Editing an antibody Fv against the thioesterase PaaI

The target is the acyl-coenzyme A thioesterase PaaI: MTETPQSSSGQSRDEILARLEEIYANDPAVREHGVTLGEVAEGRVVLHREVTADMVNSHEICHGGFLFHLADSALAYCVATFGAAPVTRRAEITYVAPARLGAHLVATARQSVEFGRDRMIEVGIEADGQLVAWFTGHSTSPRVHA

The starting Fv, with its heavy chain (HC) and light chain (LC) each numbered sequentially: VH: QVQLQQSRAELARPGASVKMSCKASGYTFTTYFMQWVKQRPGQALEWIGYIDTEDGDTKNNQKFKDKATLTADKSSSTAYMQLSSLTSDDSAVYYCARRYGGLAYWGQGTTLTVSS VL: DIVLTQSPAILSVTPGDSVSLSCRASQSVKKSLHWYQQRSHESPRLLITYAKTLASGIPSRFSGNGSGTDFTLNINSVETEDFGMYFCQQHSPFSWTFGGGTKLEIK

Predicted complex (target, then binder):
Amino acid sequence: MTETPQSSSGQSRDEILARLEEIYANDPAVREHGVTLGEVAEGRVVLHREVTADMVNSHEICHGGFLFHLADSALAYCVATFGAAPVTRRAEITYVAPARLGAHLVATARQSVEFGRDRMIEVGIEADGQLVAWFTGHSTSPRVHA
Amino acid sequence: QVQLQQSRAELARPGASVKMSCKASGYTFTTYFMQWVKQRPGQALEWIGYIDTEDGDTKNNQKFKDKATLTADKSSSTAYMQLSSLTSDDSAVYYCARRYGGLAYWGQGTTLTVSS
Amino acid sequence: DIVLTQSPAILSVTPGDSVSLSCRASQSVKKSLHWYQQRSHESPRLLITYAKTLASGIPSRFSGNGSGTDFTLNINSVETEDFGMYFCQQHSPFSWTFGGGTKLEIK
């Protein structure tokens, strides 16, 4: 049995793009909620979503749960750029400013630290260029079973 | 408020080179790749390639690998495309574009006319 | 390269008609298929992204469906501003291609 390791030196950008596009095509939890896949590079992912009327409170401000969903999705896609299966163990979000009805949300995920099978992923969410949320997640990849 | 402002129309002779620009505003320039697209009069759109504005990495349609050179300047938020060894087949409108899902934001186009 | 074949090449309709435009890929593009409108002398305008997601500011009379190789753009009750060219586009990791277009014209 021969196993080819997946690493940054062994992956082309085309392979990373193909993997993420396949994941997105099979991901209704993301796609059916109006989240679209943007730019993809190893350890870096952009996701998009527009703030729609069904996402806002009576002051036309986006509920934080939708921002959390977008950030958590961006974390998962960022981990996938390494060929790893993401399992989120812990996450926290700071809501910096309101995101209003009609805003174009941009979530940018980047790996900050890797240790063993664990990764720390940082996600910034901007609404029309203004930072509205900051998310930090701890992802781990499951051990391979024999 | 995302705006992609392209440089003015160009008139060139066969064999020359031209360099056109696409100045981005209203967003963080390095978050998105810049895409380039060609359209000859009355014809379909052709993808030329992209540049990753963060690290300068490029990917070109094989058809354009010896024709188009893509660069970017982070300090001015401007992407550039140089077309070399011009022929009449290079006469077209050239667009820069940026993703938000598909290509949601387009420049106004730069018209290139190559004539002897 | 993945070839996108659009049909019909020309579609003549009366305002108020509902229409479907076809885009067929030579091999699977999964859901990575987008639709654009281009009016005369204008830049393309994104209508539908990832097969069915409506782009920002696009009226709900536009919709898309499909996966793999067969994709459809629907326009429910065509309005006078809808006449023009319609292109599909795919972005595979190896190359991006556009369809040849469908011209939607007044009958």

All structures and binding outcomes here come from computation, and none has been measured.

Step 1. Problem: LC S56, in CDR-L2, hydrogen-bonds to target E50 and H104 and rests against that histidine. LC P93, in CDR-L3, lies against target D14, L17 and A18. What happens when LC S56A and LC P93S are made together? Solution: Predicted affinity rises, and both edits enter the working design. LC A56 still touches target H104, without the hydrogen bonds, while LC S93 has no lasting partner. LC W96 now meets target L17, and HC Y105 loses its hydrogen bond to target H104. Removing the proline may let CDR-L3 settle differently against the target helix, but this step alone cannot assign credit to either edit.

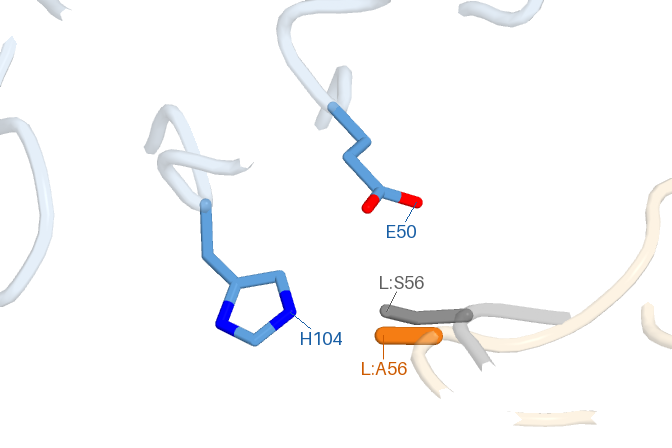
LC S56A, with the old side chain in gray, the new one in orange, and target E50 and H104 in blue. Throughout, dashed lines are the polar contacts of just the one model drawn; the discussion ignores those that don't recur across predictions.

Step 2. Problem: HC F33, in CDR-H1, leans on target E39 and hydrogen-bonds to it through the binder's backbone. How does HC F33R fare beside this glutamate? Solution: The predicted loss is large, and the working design keeps phenylalanine. The variant cannot be placed reliably on the target, so its contacts are unknown. The site may depend on the shape of the aromatic ring, which a complementary charge would not replace.

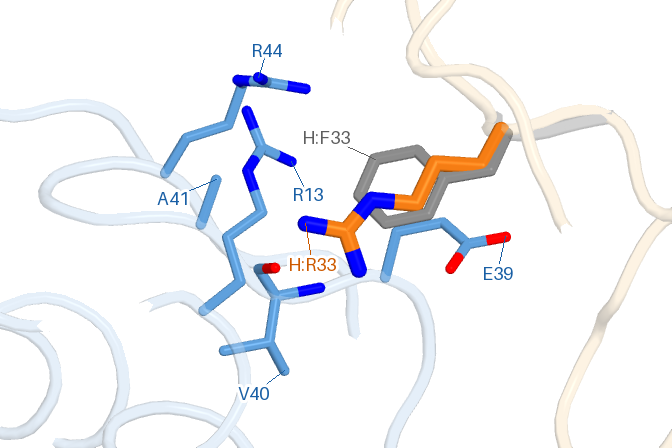
HC F33R, overlaid on the working design's pose, near target R13, E39 and R44.

Step 3. Problem: LC K30, in CDR-L1, forms a salt bridge with target E22 and lies along target E22 and A25. What does LC K30G do? Solution: Predicted affinity falls steeply, so the lysine stays. Glycine holds no stable contact with the target. Farther away, HC Y100 parts from target V106 and LC A56 from target H104. The lysine probably anchors this loop to an acidic stretch of helix, and the distant changes suggest that the Fv shifts without it.

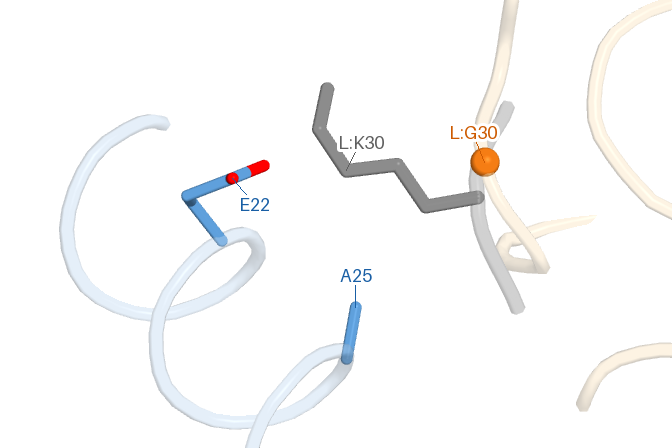
LC K30G beside target E22 and A25.

Step 4. Problem: HC Y100, in CDR-H3, sits against target H48, H104, L105 and V106, and hydrogen-bonds to the backbone of target R49 and L105. Which way does HC Y100D move the prediction? Solution: It brings a large predicted loss and is discarded. No dependable model of the complex emerges. A likely reason is that a short, charged side chain covers this partly nonpolar surface poorly and is costly to remove from water.

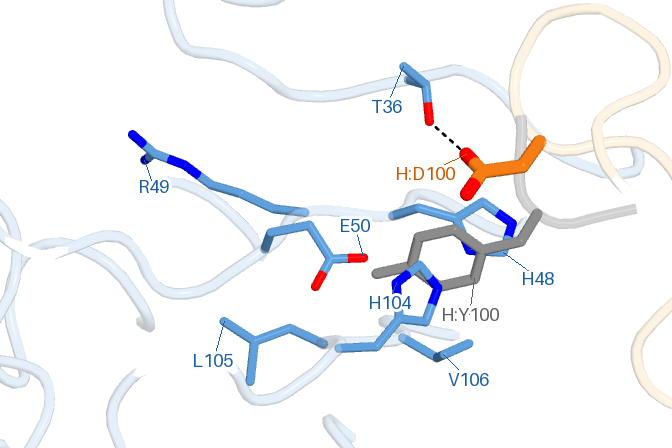
HC Y100D with target residues including H48, H104, L105 and V106.

Step 5. Problem: HC F33S puts a small polar side chain in place of the ring that meets target E39. What follows? Solution: Predicted affinity falls far below that of the working design, which is retained. The variant's position on the target is uncertain. Serine could in principle keep the backbone hydrogen bond, so the result points to a role for the ring itself.

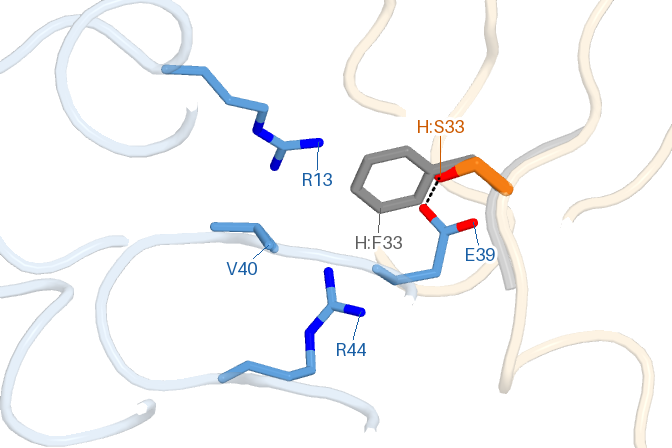
HC F33S among target R13, E39, V40 and R44.

Step 6. Problem: HC Y32, in CDR-H1, contacts target E39, V46, H48 and V106, with a hydrogen bond to the histidine. What is the effect of HC Y32P? Solution: A large predicted loss keeps this edit out of the working design. There is no trustworthy pose to inspect. Losing a broad aromatic contact with the target's strands is a plausible cause, and proline may also distort the loop.

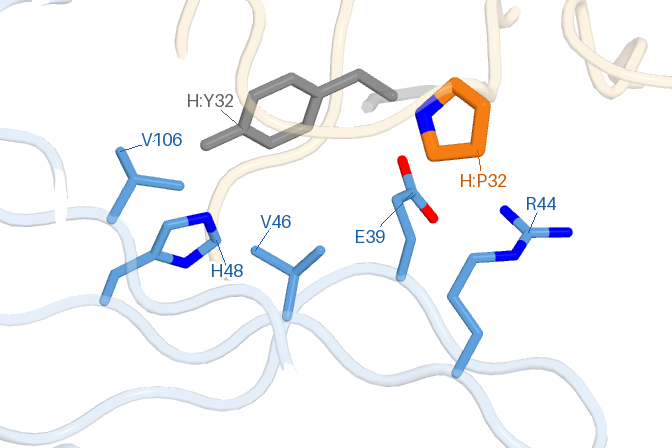
HC Y32P, overlaid on the working design's pose, near target E39, V46, H48 and V106.

Step 7. Problem: LC A56 touches target H104. What comes of LC A56S, which restores the starting residue? Solution: Predicted affinity is essentially unchanged, and the working design keeps alanine. Serine maintains the contact and adds a hydrogen bond to target H104, perhaps merely replacing one made with water. Because this variant differs from the start only by LC P93S, that edit probably accounts for the predicted gain in step 1.

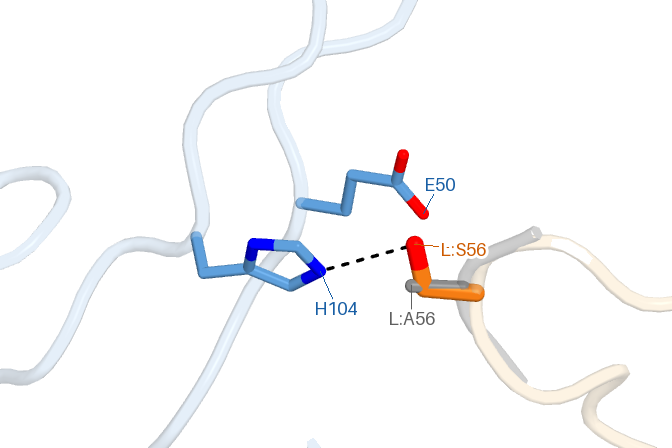
LC A56S beside target E50 and H104.

Step 8. Problem: HC D52, in CDR-H2, rests against target R13 and forms salt bridges with target R13 and R44. How does the design respond to HC D52T? Solution: Predicted affinity falls sharply, and the aspartate is kept. The modelling settles on no clear binding arrangement. Threonine is similar in size but neutral and branched, so the likeliest explanation is that these arginines need a negative charge between them.

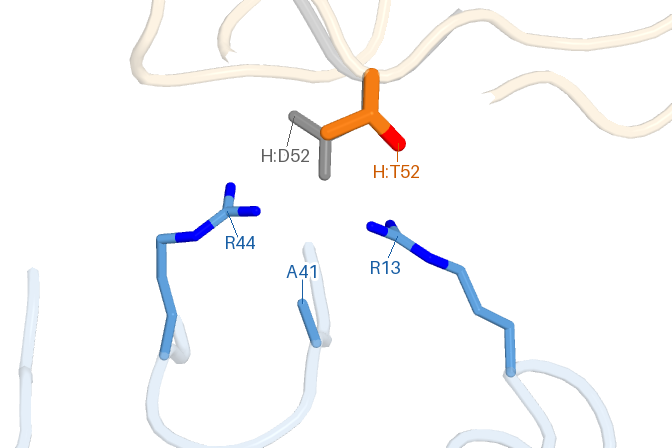
HC D52T, overlaid on the working design's pose, with target R13, A41 and R44.

Step 9. Problem: HC Y32 spans target E39, V46, H48 and V106, while the backbone of HC G101, in CDR-H3, hydrogen-bonds to target H48. What do HC Y32A and HC G101K do in combination? Solution: Together they give a large predicted loss, and neither is carried forward. The complex is too uncertain for contacts to be read. Alanine removes the ring, as proline does in step 6, and lysine may crowd a place where glycine fits closely. Either edit, or both, could be responsible.

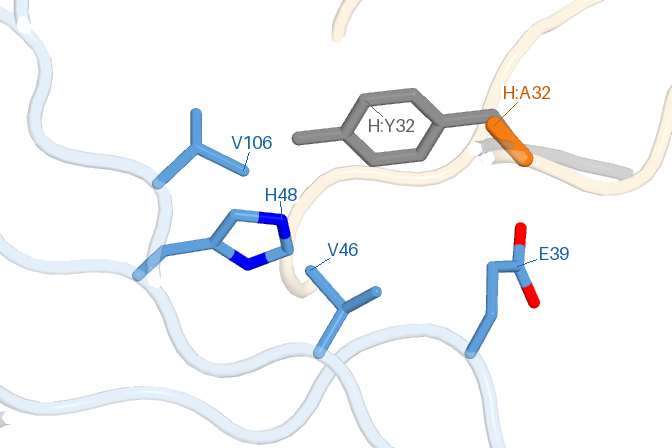
HC Y32A, overlaid on the working design's pose, with target E39, V46, H48 and V106.

Step 10. Problem: HC F33 engages target E39 through both packing and a backbone hydrogen bond. Where does HC F33P leave the design? Solution: Predicted affinity falls a long way, and the working design is unaltered. No convincing pose is found. Proline lacks the aromatic ring, like the earlier replacements here, and it also has no backbone NH to donate a hydrogen bond, which may add to the cost.

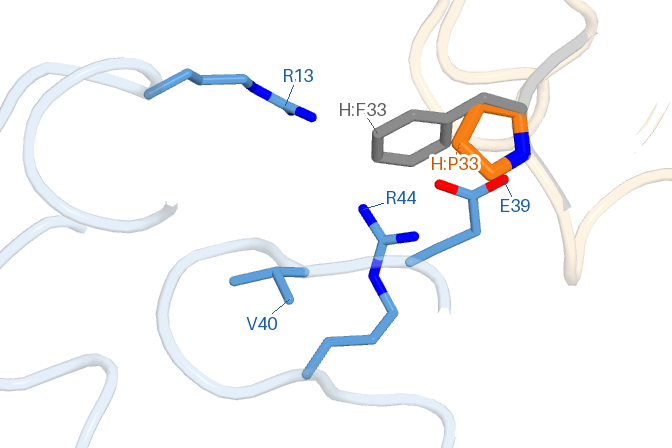
HC F33P, overlaid on the working design's pose, among target R13, E39, V40 and R44.

Step 11. Problem: LC H91, in CDR-L3, only grazes target L17 and E21 in the working design. What does LC H91F change? Solution: The result is a predicted loss, milder than the preceding ones, and histidine stays. The new ring presses against target E21, which also gains a salt bridge with HC R99. HC T28 hydrogen-bonds to target E126, and HC K59 packs against target D14. However, LC K30 loses its salt bridge to target E22, LC Y50 its packing with target E21, and HC Y100 its contact with target V106. A nonpolar ring may suit the glutamate poorly and unsettle more valuable interactions than it creates.

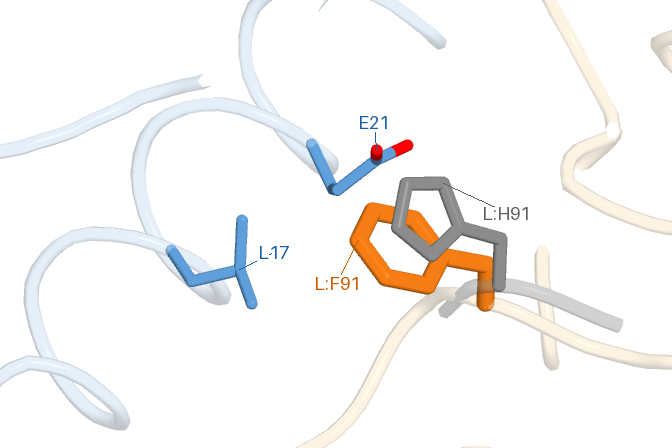
LC H91F beside target L17 and E21.

Step 12. Problem: HC Y100 covers target H48, H104, L105 and V106 and hydrogen-bonds to the target backbone. What happens with HC Y100M? Solution: Predicted affinity rises, and methionine joins the working design. It packs only against target H48. Elsewhere, HC T28 gains a hydrogen bond to target E126, HC T31 meets target V46, and HC F33 meets target R13. In exchange, HC Y32 leaves target V46, HC E54 loses its salt bridge to target R44, and HC R99 its hydrogen bond to the backbone of target L37. Unlike aspartate, methionine offers an uncharged, nonpolar surface, and its flexibility may let CDR-H1 seat better. The contacts alone do not explain the net benefit.

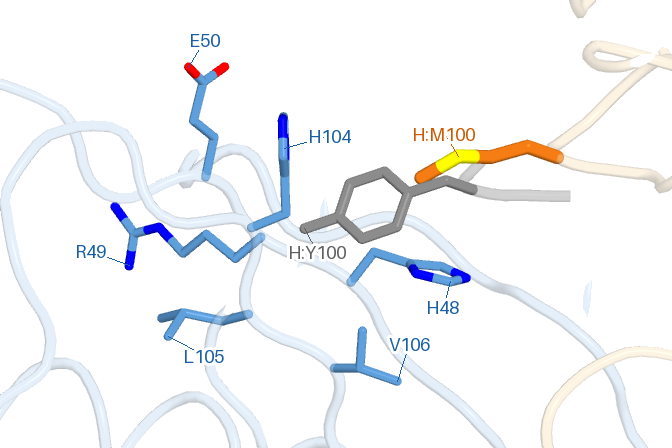
HC Y100M with target residues including H48, H104, L105 and V106.

Step 13. Problem: HC D57, in CDR-H2, lies against target R13 and forms a salt bridge with it. How does HC D57G fare? Solution: It yields a predicted gain and becomes part of the working design. Glycine only brushes target R13, and no new contact accounts for the result. With HC D52 and HC D55 already pairing with that arginine, the extra acid may be dispensable, and removing it could ease repulsion or strain in the loop.

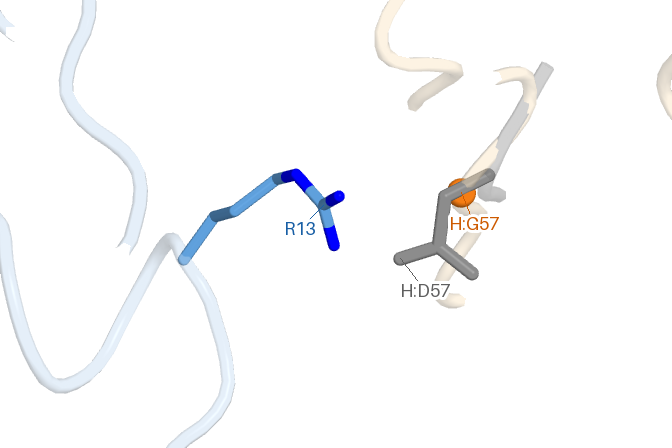
HC D57G beside target R13.

Step 14. Problem: HC F33 now rests against both target R13 and E39, and keeps its backbone hydrogen bond to the glutamate. What is the outcome of HC F33V? Solution: Predicted affinity falls heavily, so phenylalanine remains. The variant has no well-defined placement. Valine is nonpolar but short and branched. Taken with arginine, serine and proline, it suggests that this position needs the reach and flat face of an aromatic ring.

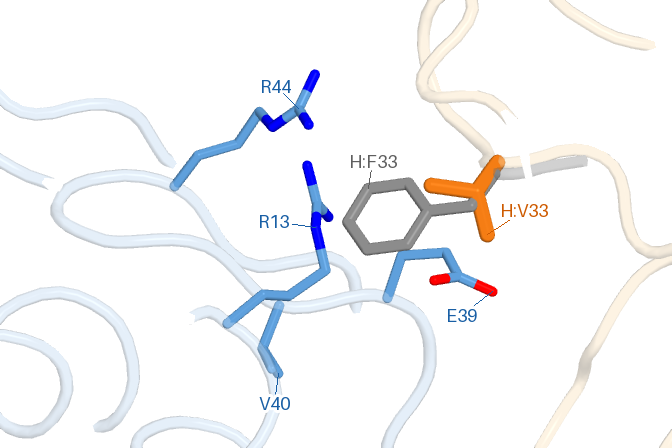
HC F33V among target R13, E39, V40 and R44.

The best design overall is the working design from step 13, carrying LC S56A, LC P93S, HC Y100M and HC D57G. It shows a large predicted gain over the start, and its interface is modelled with confidence.

Its sequence: VH: QVQLQQSRAELARPGASVKMSCKASGYTFTTYFMQWVKQRPGQALEWIGYIDTEDGGTKNNQKFKDKATLTADKSSSTAYMQLSSLTSDDSAVYYCARRMGGLAYWGQGTTLTVSS VL: DIVLTQSPAILSVTPGDSVSLSCRASQSVKKSLHWYQQRSHESPRLLITYAKTLAAGIPSRFSGNGSGTDFTLNINSVETEDFGMYFCQQHSSFSWTFGGGTKLEIK

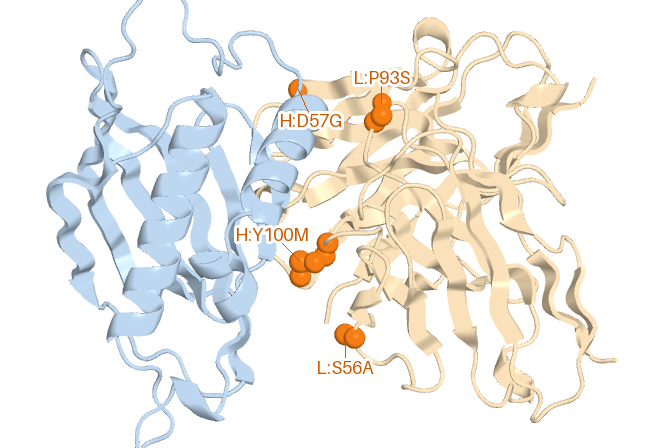
The final complex, with the target in pale blue, the binder in pale orange, and side chains that differ from the start as orange spheres.

What, then, does PaaI want from a binder? The predictions favor aromatic residues in CDR-H1, with HC F33 against target R13 and E39 and HC Y32 against target H48. The case for the tyrosine is less direct, resting on a proline edit and a paired edit. They also favor an acid at HC 52, between target R13 and R44, and a lysine at LC 30, facing target E22. Near target E21, polar histidine is preferred to phenylalanine at LC 91.

At HC 100, beside target H48, flexible, nonpolar methionine is predicted to do better than tyrosine. Glycine at HC 57 and probably serine at LC 93 are favored even though each gives up direct contacts, while LC 56 accepts alanine or serine. The predictions argue against removing the CDR-H1 rings, putting proline in their place, stripping the charge from HC 52 or LC 30, or placing aspartate at HC 100.